Engineer: The target is an iron-type alcohol dehydrogenase/glycerol dehydrogenase GldA domain protein from Sphingobacteriaceae: MKQNKFLVGNNVLDHLCTECALIGGTAIIVTEKNITPFIGLYARVLSLLNICGIEHITYQCDKQEARFCDAENAIALAKNKRVNLVIALGCESIMDISKAIAVGYYVNHAVSVFYNDDKTVPNNALPIFNILTNSFLKNENSSISFFSCDIEDKTLKNLSSDYILPKVSFLDLDYVVA

The starting design is a 73-residue minibinder: DLRELIFELLLELAKLFRELYKDDKGSNFLVIFEQEGNKYYLTVNFTTGKHSLIIIIKFDDDDDRLKVIFEER

Predicted starting complex, target first:
């Protein structure tokens, strides 16, 4: 059964600890290279994870494009640290990479295999939490999403799977201007 | 798609409440979207001063009906 939550409002990050406690363990925070525009939000997330006893590591990606090399580097880090949760903190490209990390964690082949138009589909994924840095929501909050961009070809590739549906998303209006 | 429609409603409500009450320092709102299988819930909880308004909108794919509950306190 599909289960998904989206919280919008004042102080919605107060719910982060409760949602993380259902998962436990270690989180990988996937975010942008330049976090200065939302440094207060990032600091709040770290504080909350510390309060609820969730160990965390941060992987910073290039926000301009979702690239498979960034995904593979983050997957390797996630496996090394045996993470249990992916927290996407950033824009749409960060959410696309985080979905790739979540499914790539459980396989040994390149994650790009899932984005080809063939029969190779995910059968497991890490849970994904989205923490939005802006209120512009075109594609990233649906039950089905896709990973875009290829370095050489510039062809958009996608993955459609219930496994990449984020478990909960937060748009905290105390940190994000609509 | 019903899920996308509910998300659009959620975002428009959030924008509306922020604009209407941007100068009211005591106001708070919380909008929760939840999906459990084919059932969708949109809960709007708005508080200003001493008043609270709770709106619960239920979408049931199996029943193809919209149920709206208003509660003011």
């Amino acid at each position: 059964m599909k289960q998904n939550k989206f919280l919008v409002g004042n102080n919605v990050l107060d719910h982060l600890c409760t949602e993380c406690a259902l998962i436990g363990g270690t989180a990988i925070i996937v975010t942008e290279k330049n976090i200065t525009p939302f440094i207060g939000l990032y600091a709040r997330v770290l504080s909350l994870l510390n309060i609820c006893g969730i160990e965390h590591i941060t992987y910073q990606c290039d926000k301009q494009e979702a690239r498979f090399c960034d995904a593979e580097n983050a997957i390797a880090l996630a496996k090394n640290k045996r993470v249990n949760l992916v927290i996407a903190l950033g824009c749409e490209s960060i959410m696309d990479i985080s979905k790739a990390i979540a499914v790539g964690y459980y396989v040994n082949h390149a994650v790009s295999v899932f984005y080809n138009d063939d029969k190779t589909v995910p059968n497991n994924a890490l849970p994904i939490f989205n923490i939005l840095t802006n209120s512009f929501l075109k594609n990233e909050n649906s039950s089905i999403s896709f990973f875009s961009c290829d370095i050489e070809d510039k062809t958009l590739k996608n993955l459609s799977s219930d496994y990449i549906l984020p478990k909960v998303s937060f748009l905290d209006l105390d940190y994000v201007v609509a | 798609d019903l899920r996308e429609l509910i998300f659009e409603l959620l975002l428009e409500l959030a924008k509306l409440f922020r604009e209407l009450y941007k100068d009211d320092k005591g106001s708070n709102f919380l909008v929760i979207f939840e999906q459990e299988g084919n059932k969708y819930y949109l809960t709007v909880n708005f508080t200003t001063g001493k008043h609270s308004l709770i709106i619960i909108i239920k979408f049931d794919d199996d029943d193809d009906r919209l149920k709206v509950i208003f509660e003011e306190r």

Where do they meet?

Analyst: The binder's first strand, from Phe29 to Gln35, pairs through backbone hydrogen bonds with the target's stretch from Asn4 to Asn10. Its first helix lies against target Phe6, Val8, Leu137 and Leu173. All structures and effects here come from computer prediction, not measurement. Each mutant is compared with the template, the best design so far.

Engineer: What does Arg18Glu/Glu34Asp do? In the binder's helix, Arg18 packs against target Leu173 and Ala178 and hydrogen-bonds to the Val176 backbone. On its strand, Glu34 rests against target Lys5.

Analyst: It ranks far worse, and the binder cannot be placed reliably. A negative charge near target Asp174 may be unfavorable, and aspartate suits strands poorly, but the two effects cannot be separated.

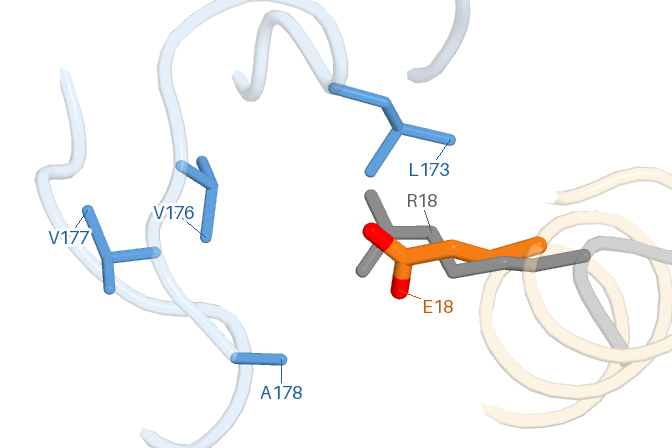
Arg18Glu near target Leu173, Val176 and Ala178, with the old side chain gray, the new one orange and target residues blue. Only one of the repeated predictions is pictured each time, with dashes for its possible hydrogen bonds; the text follows the consensus of the predictions, so the two can differ.

Engineer: And Arg18Asn/Val31Tyr/Phe33Ile? Besides Arg18, this changes strand residues that pair with target Val8 and Phe6, respectively. Phe33 also packs against Phe6.

Analyst: That is predicted to diminish binding, again leaving the pose uncertain. Tyrosine might crowd the paired strands, though any of the three could be responsible.

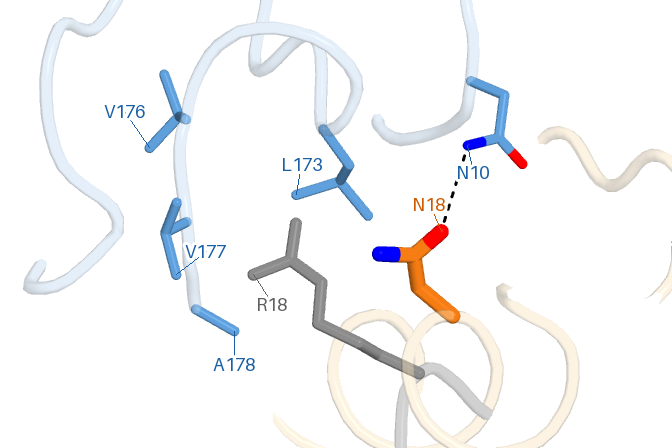
Arg18Asn with target Asn10, Leu173 and Val176.

Engineer: Asn28Leu/Glu34Ser changes a strand residue that grazes target Asn10, along with the glutamate beside target Lys5.

Analyst: It is expected to hurt, and no dependable pose emerges. Both mutants that shorten Glu34 fare poorly, hinting that its reach toward Lys5 matters, but neither isolates it.

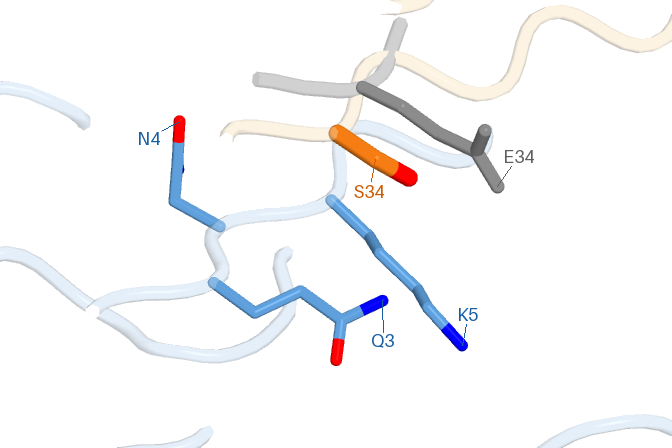
Glu34Ser beside target Gln3, Asn4 and Lys5.

Engineer: What about Phe33Val/Gly37Val? Phe33 sits on target Phe6, and Gly37, in the loop after the strand, bonds backbone to backbone with target Lys2.

Analyst: The pair ranks worse, with no trustworthy placement. Valine may cover Phe6 poorly, or the loop may need glycine's flexibility.

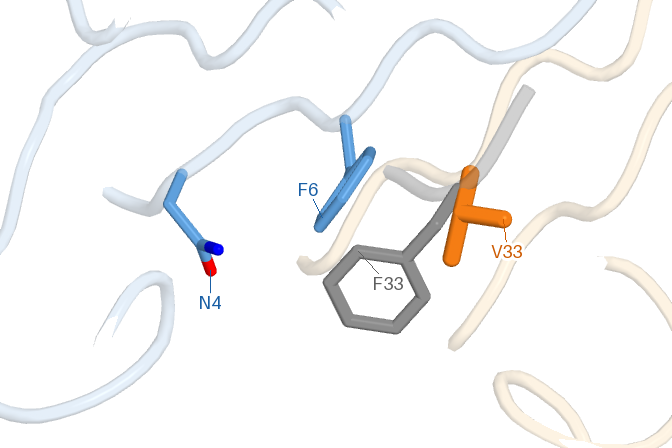
Phe33Val with target Asn4 and Phe6.

Engineer: Take Arg18Lys/Phe29Ile/Phe33Leu. Alongside Arg18 and Phe33, it changes Phe29, which packs against target Gly9 and Leu173 and hydrogen-bonds with Asn10.

Analyst: These are predicted to be tolerated, and the template stays. Lys18 packs against Leu173 and bonds to its backbone. Ile29 and Leu33 lose the rings' packing but keep the backbone bonds, which suggests strand pairing matters more than aromatic side chains here.

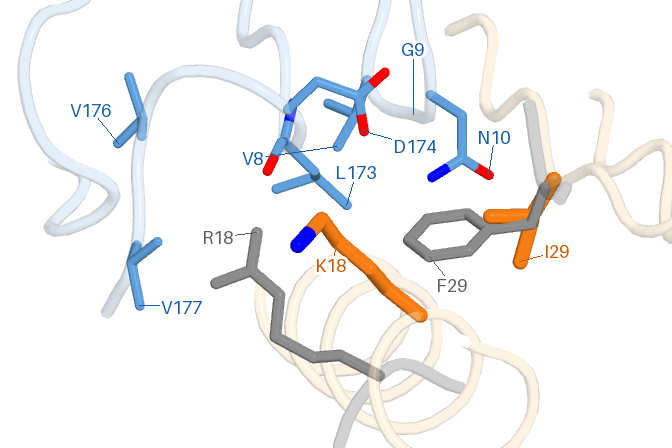
Phe29Ile and Arg18Lys near target Gly9, Asn10 and Leu173.

Engineer: Glu36, at the end of the binder's strand, only brushes target Met1 and Lys2. How does Glu36Asn fare?

Analyst: It ranks about the same. Asn36 also skims Gln3, and some helix contacts shift. The position is probably too peripheral for its charge to count.

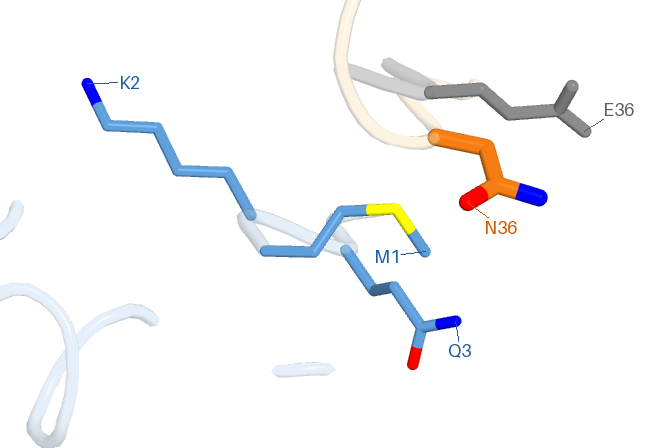
Glu36Asn beside target Met1, Lys2 and Gln3.

Engineer: And Arg18Pro, replacing the arginine that reaches target Leu173, Val176 and Ala178?

Analyst: Predicted binding is essentially unchanged. Pro18 has no lasting target contact, while binder Arg3 and Lys15 pick up target Leu165 and Phe136. Arg18's contacts therefore look dispensable, so losing them is unlikely to explain the earlier setbacks alone.

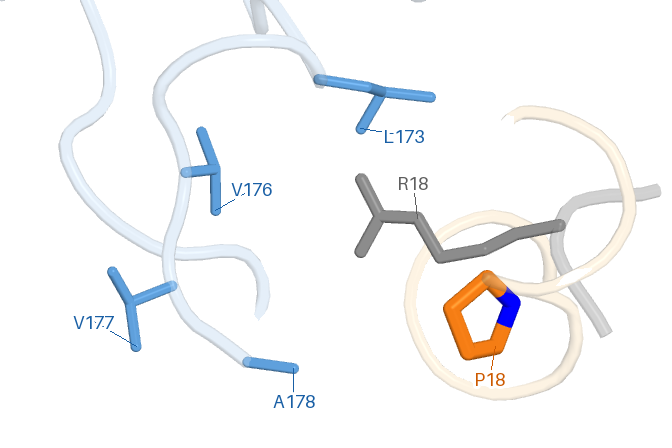
Arg18Pro with target Leu173, Val176 and Ala178.

Engineer: Phe7Lys/Phe29Leu replaces the helix ring on target Phe6 and the strand ring on target Gly9 and Leu173.

Analyst: The ranking hardly moves. Lys7 still packs against Phe6, presumably through its hydrocarbon stem. Leu29 keeps Gly9 and the Asn10 bonds but lets go of Leu173. Neither ring seems essential.

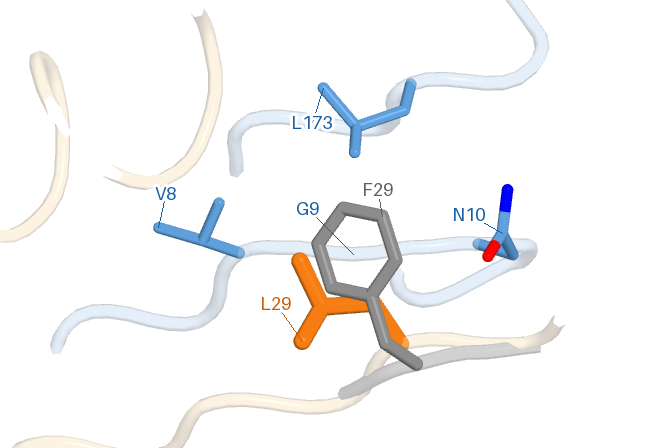
Phe29Leu near target Gly9, Asn10 and Leu173.

Engineer: In the binder's helix, Leu10 packs against target Phe6 and Val8. What happens with Leu10Ala?

Analyst: It is predicted to boost binding and becomes the template. Ala10 makes only glancing contact with those residues, but binder Val31 now packs against target Val8, Ile32 against Lys5, and Ser27 gains a backbone hydrogen bond to Asn10. Less bulk may let the strand settle closer.

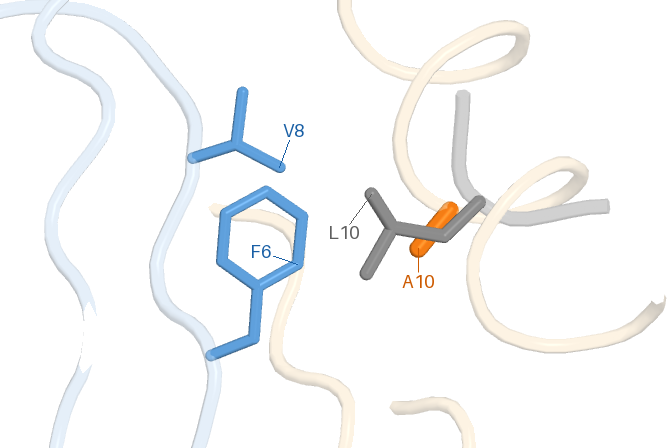
Leu10Ala facing target Phe6 and Val8.

Engineer: On that template, consider Arg3Tyr/Ser27Ala/Phe29Ile. Arg3 in the helix bonds to target Asn4, Ser27 in a loop bonds to Asn10, and Phe29 packs against Gly9, Asn10 and Leu173.

Analyst: This ranks better, and all three carry forward. Tyr3 keeps the Asn4 bond, Ala27 only grazes Asn10, and Ile29 retains its hydrogen bonds without the packing. The contacts don't explain the gain, though isoleucine's preference for strands could contribute.

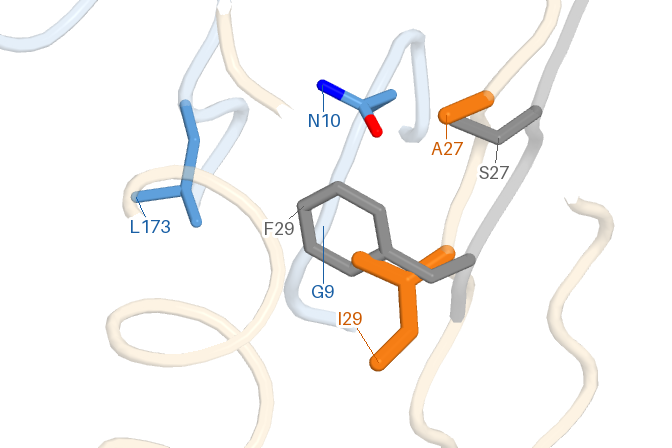
Phe29Ile and Ser27Ala near target Gly9, Asn10 and Leu173.

Engineer: What about Lys15Thr? That helix lysine lightly touches target Ser135, Leu173 and Ala178.

Analyst: It is expected neither to help nor to hurt. Thr15 skims only Leu173, and binder Ile32 loses its packing on target Lys5. The lysine probably contributes little.

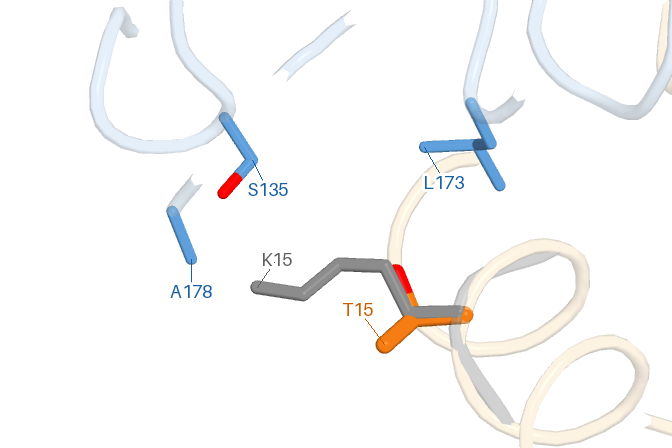
Lys15Thr with target Ser135, Leu173 and Ala178.

Engineer: Gln35 on the binder's strand packs against target Lys2 and pairs with Asn4. Does Gln35Thr change anything?

Analyst: It ranks level with the template. Thr35 keeps the pairing and adds hydrogen bonds to Asn4 but loses Lys2, a trade that may cancel out.

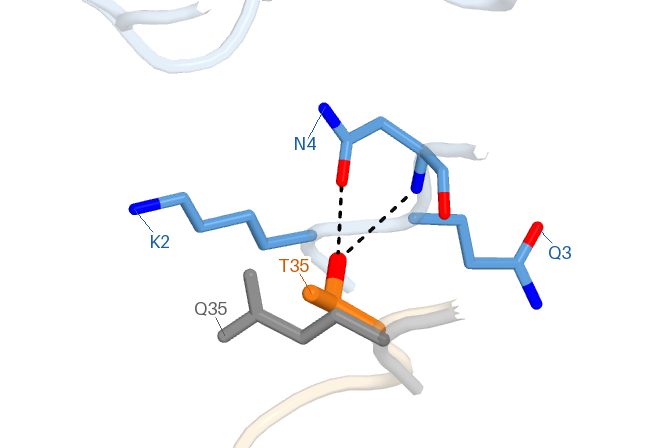
Gln35Thr beside target Lys2, Gln3 and Asn4.

Engineer: And Glu8Asp, at a helix position with no persistent target contact?

Analyst: The substitution is predicted to be tolerated, without a gain. Asp8 also stays clear of the target, as fits a position outside the interface, although binder Gln35 adds a bond to target Asn4.

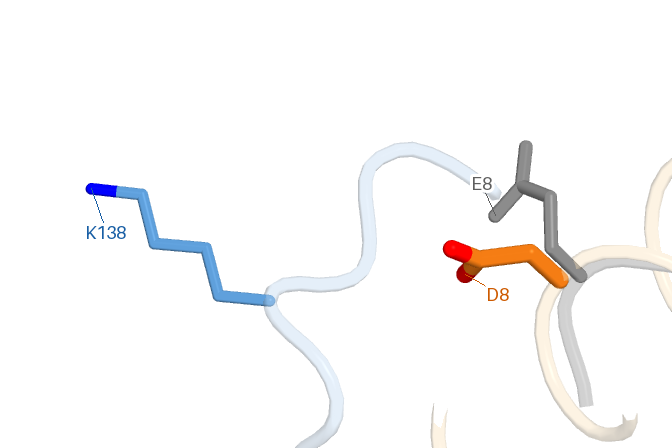
Glu8Asp with target Lys138.

Engineer: Phe7Lys/Phe33Leu changes two binder rings that lie on target Phe6. Phe7 also touches target Asn141 in this template.

Analyst: It ranks far better and becomes the template. Both new residues pack against Phe6, and Leu33 keeps its strand pairing. Lys7 also forms a salt bridge with target Glu140 and bonds to the Leu137 backbone. Binder Tyr3 leaves Asn4 to bond with Glu140 and pack against it and Asn141.

This polar network plausibly drives the gain, but neither substitution is isolated. Each appeared earlier in a neutral mutant, so the benefit seems to depend on their combination or on the updated template.

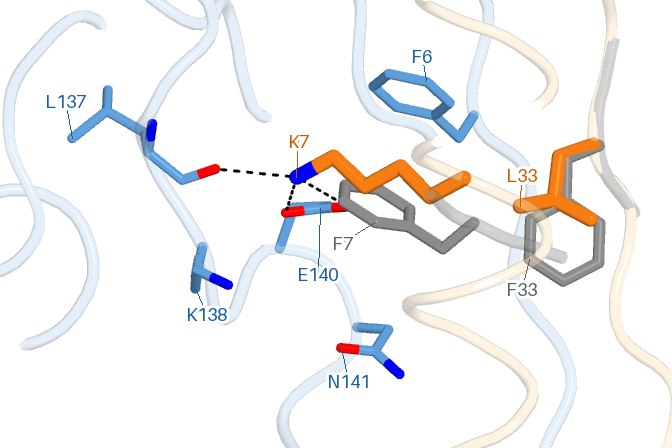
Phe7Lys and Phe33Leu around target Phe6, Leu137, Glu140 and Asn141.

Engineer: How about Leu11Ile/Asn28Gln? Leu11 in the helix packs against target Ser135, and Asn28 sits at the fringe of target Asn10.

Analyst: No real change in binding is predicted. Ile11 packs against target Phe6 and Leu171 instead, and Gln28 remains marginal. Binder Lys15 and Ala27 gain hydrogen bonds, while Gln35 and Gly37 lose target Lys2, so gains and losses may balance.

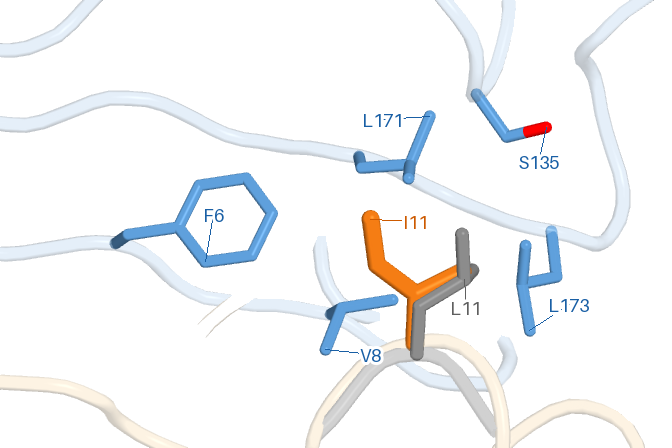
Leu11Ile among target Phe6, Ser135 and Leu171.

Engineer: Tyr3Ala removes the binder ring that bonds to target Glu140 and packs against it and Asn141.

Analyst: That is predicted to be damaging, so Tyr3 stays. Ala3 makes no sustained contact, and binder Lys7 loses both its Glu140 salt bridge and its Leu137 bond. Tyrosine likely helps hold the target's loop where the lysine can reach it.

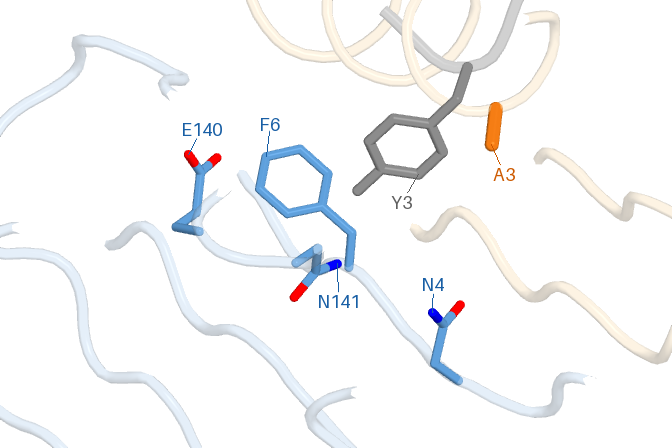
Tyr3Ala near target Glu140 and Asn141.

Engineer: Which design is best overall?

Analyst: The one carrying Arg3Tyr/Phe7Lys/Leu10Ala/Ser27Ala/Phe29Ile/Phe33Leu, which ranks far better than the start and has a confidently predicted interface: DLYELIKELALELAKLFRELYKDDKGANILVILEQEGNKYYLTVNFTTGKHSLIIIIKFDDDDDRLKVIFEER

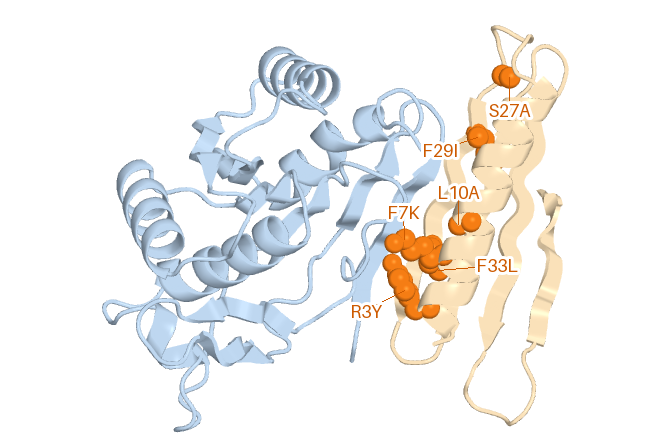
The final complex, with the target pale blue, the binder pale orange and side chains that differ from the start as orange spheres.

Engineer: So what does this target want from a binder?

Analyst: The predictions favor a strand whose backbone pairs with target Asn10, Val8, Phe6 and Asn4 through binder positions 29, 31, 33 and 35. Aliphatic side chains suffice at 29, 31 and 33, while Leu30 and Ile32 cover target Leu7. On the helix, they favor a small residue at 10, and tyrosine at 3 with lysine at 7 to engage target Glu140. Positions 8, 15 and 36 look permissive, and extra contacts alone do not ensure a better ranking.

Avoid trimming Tyr3 to alanine. Be wary of shortening Glu34, replacing Gly37, or placing glutamate or asparagine at 18, tyrosine at 31, leucine at 28, or valine or isoleucine at 33, although those warnings rest only on combined substitutions.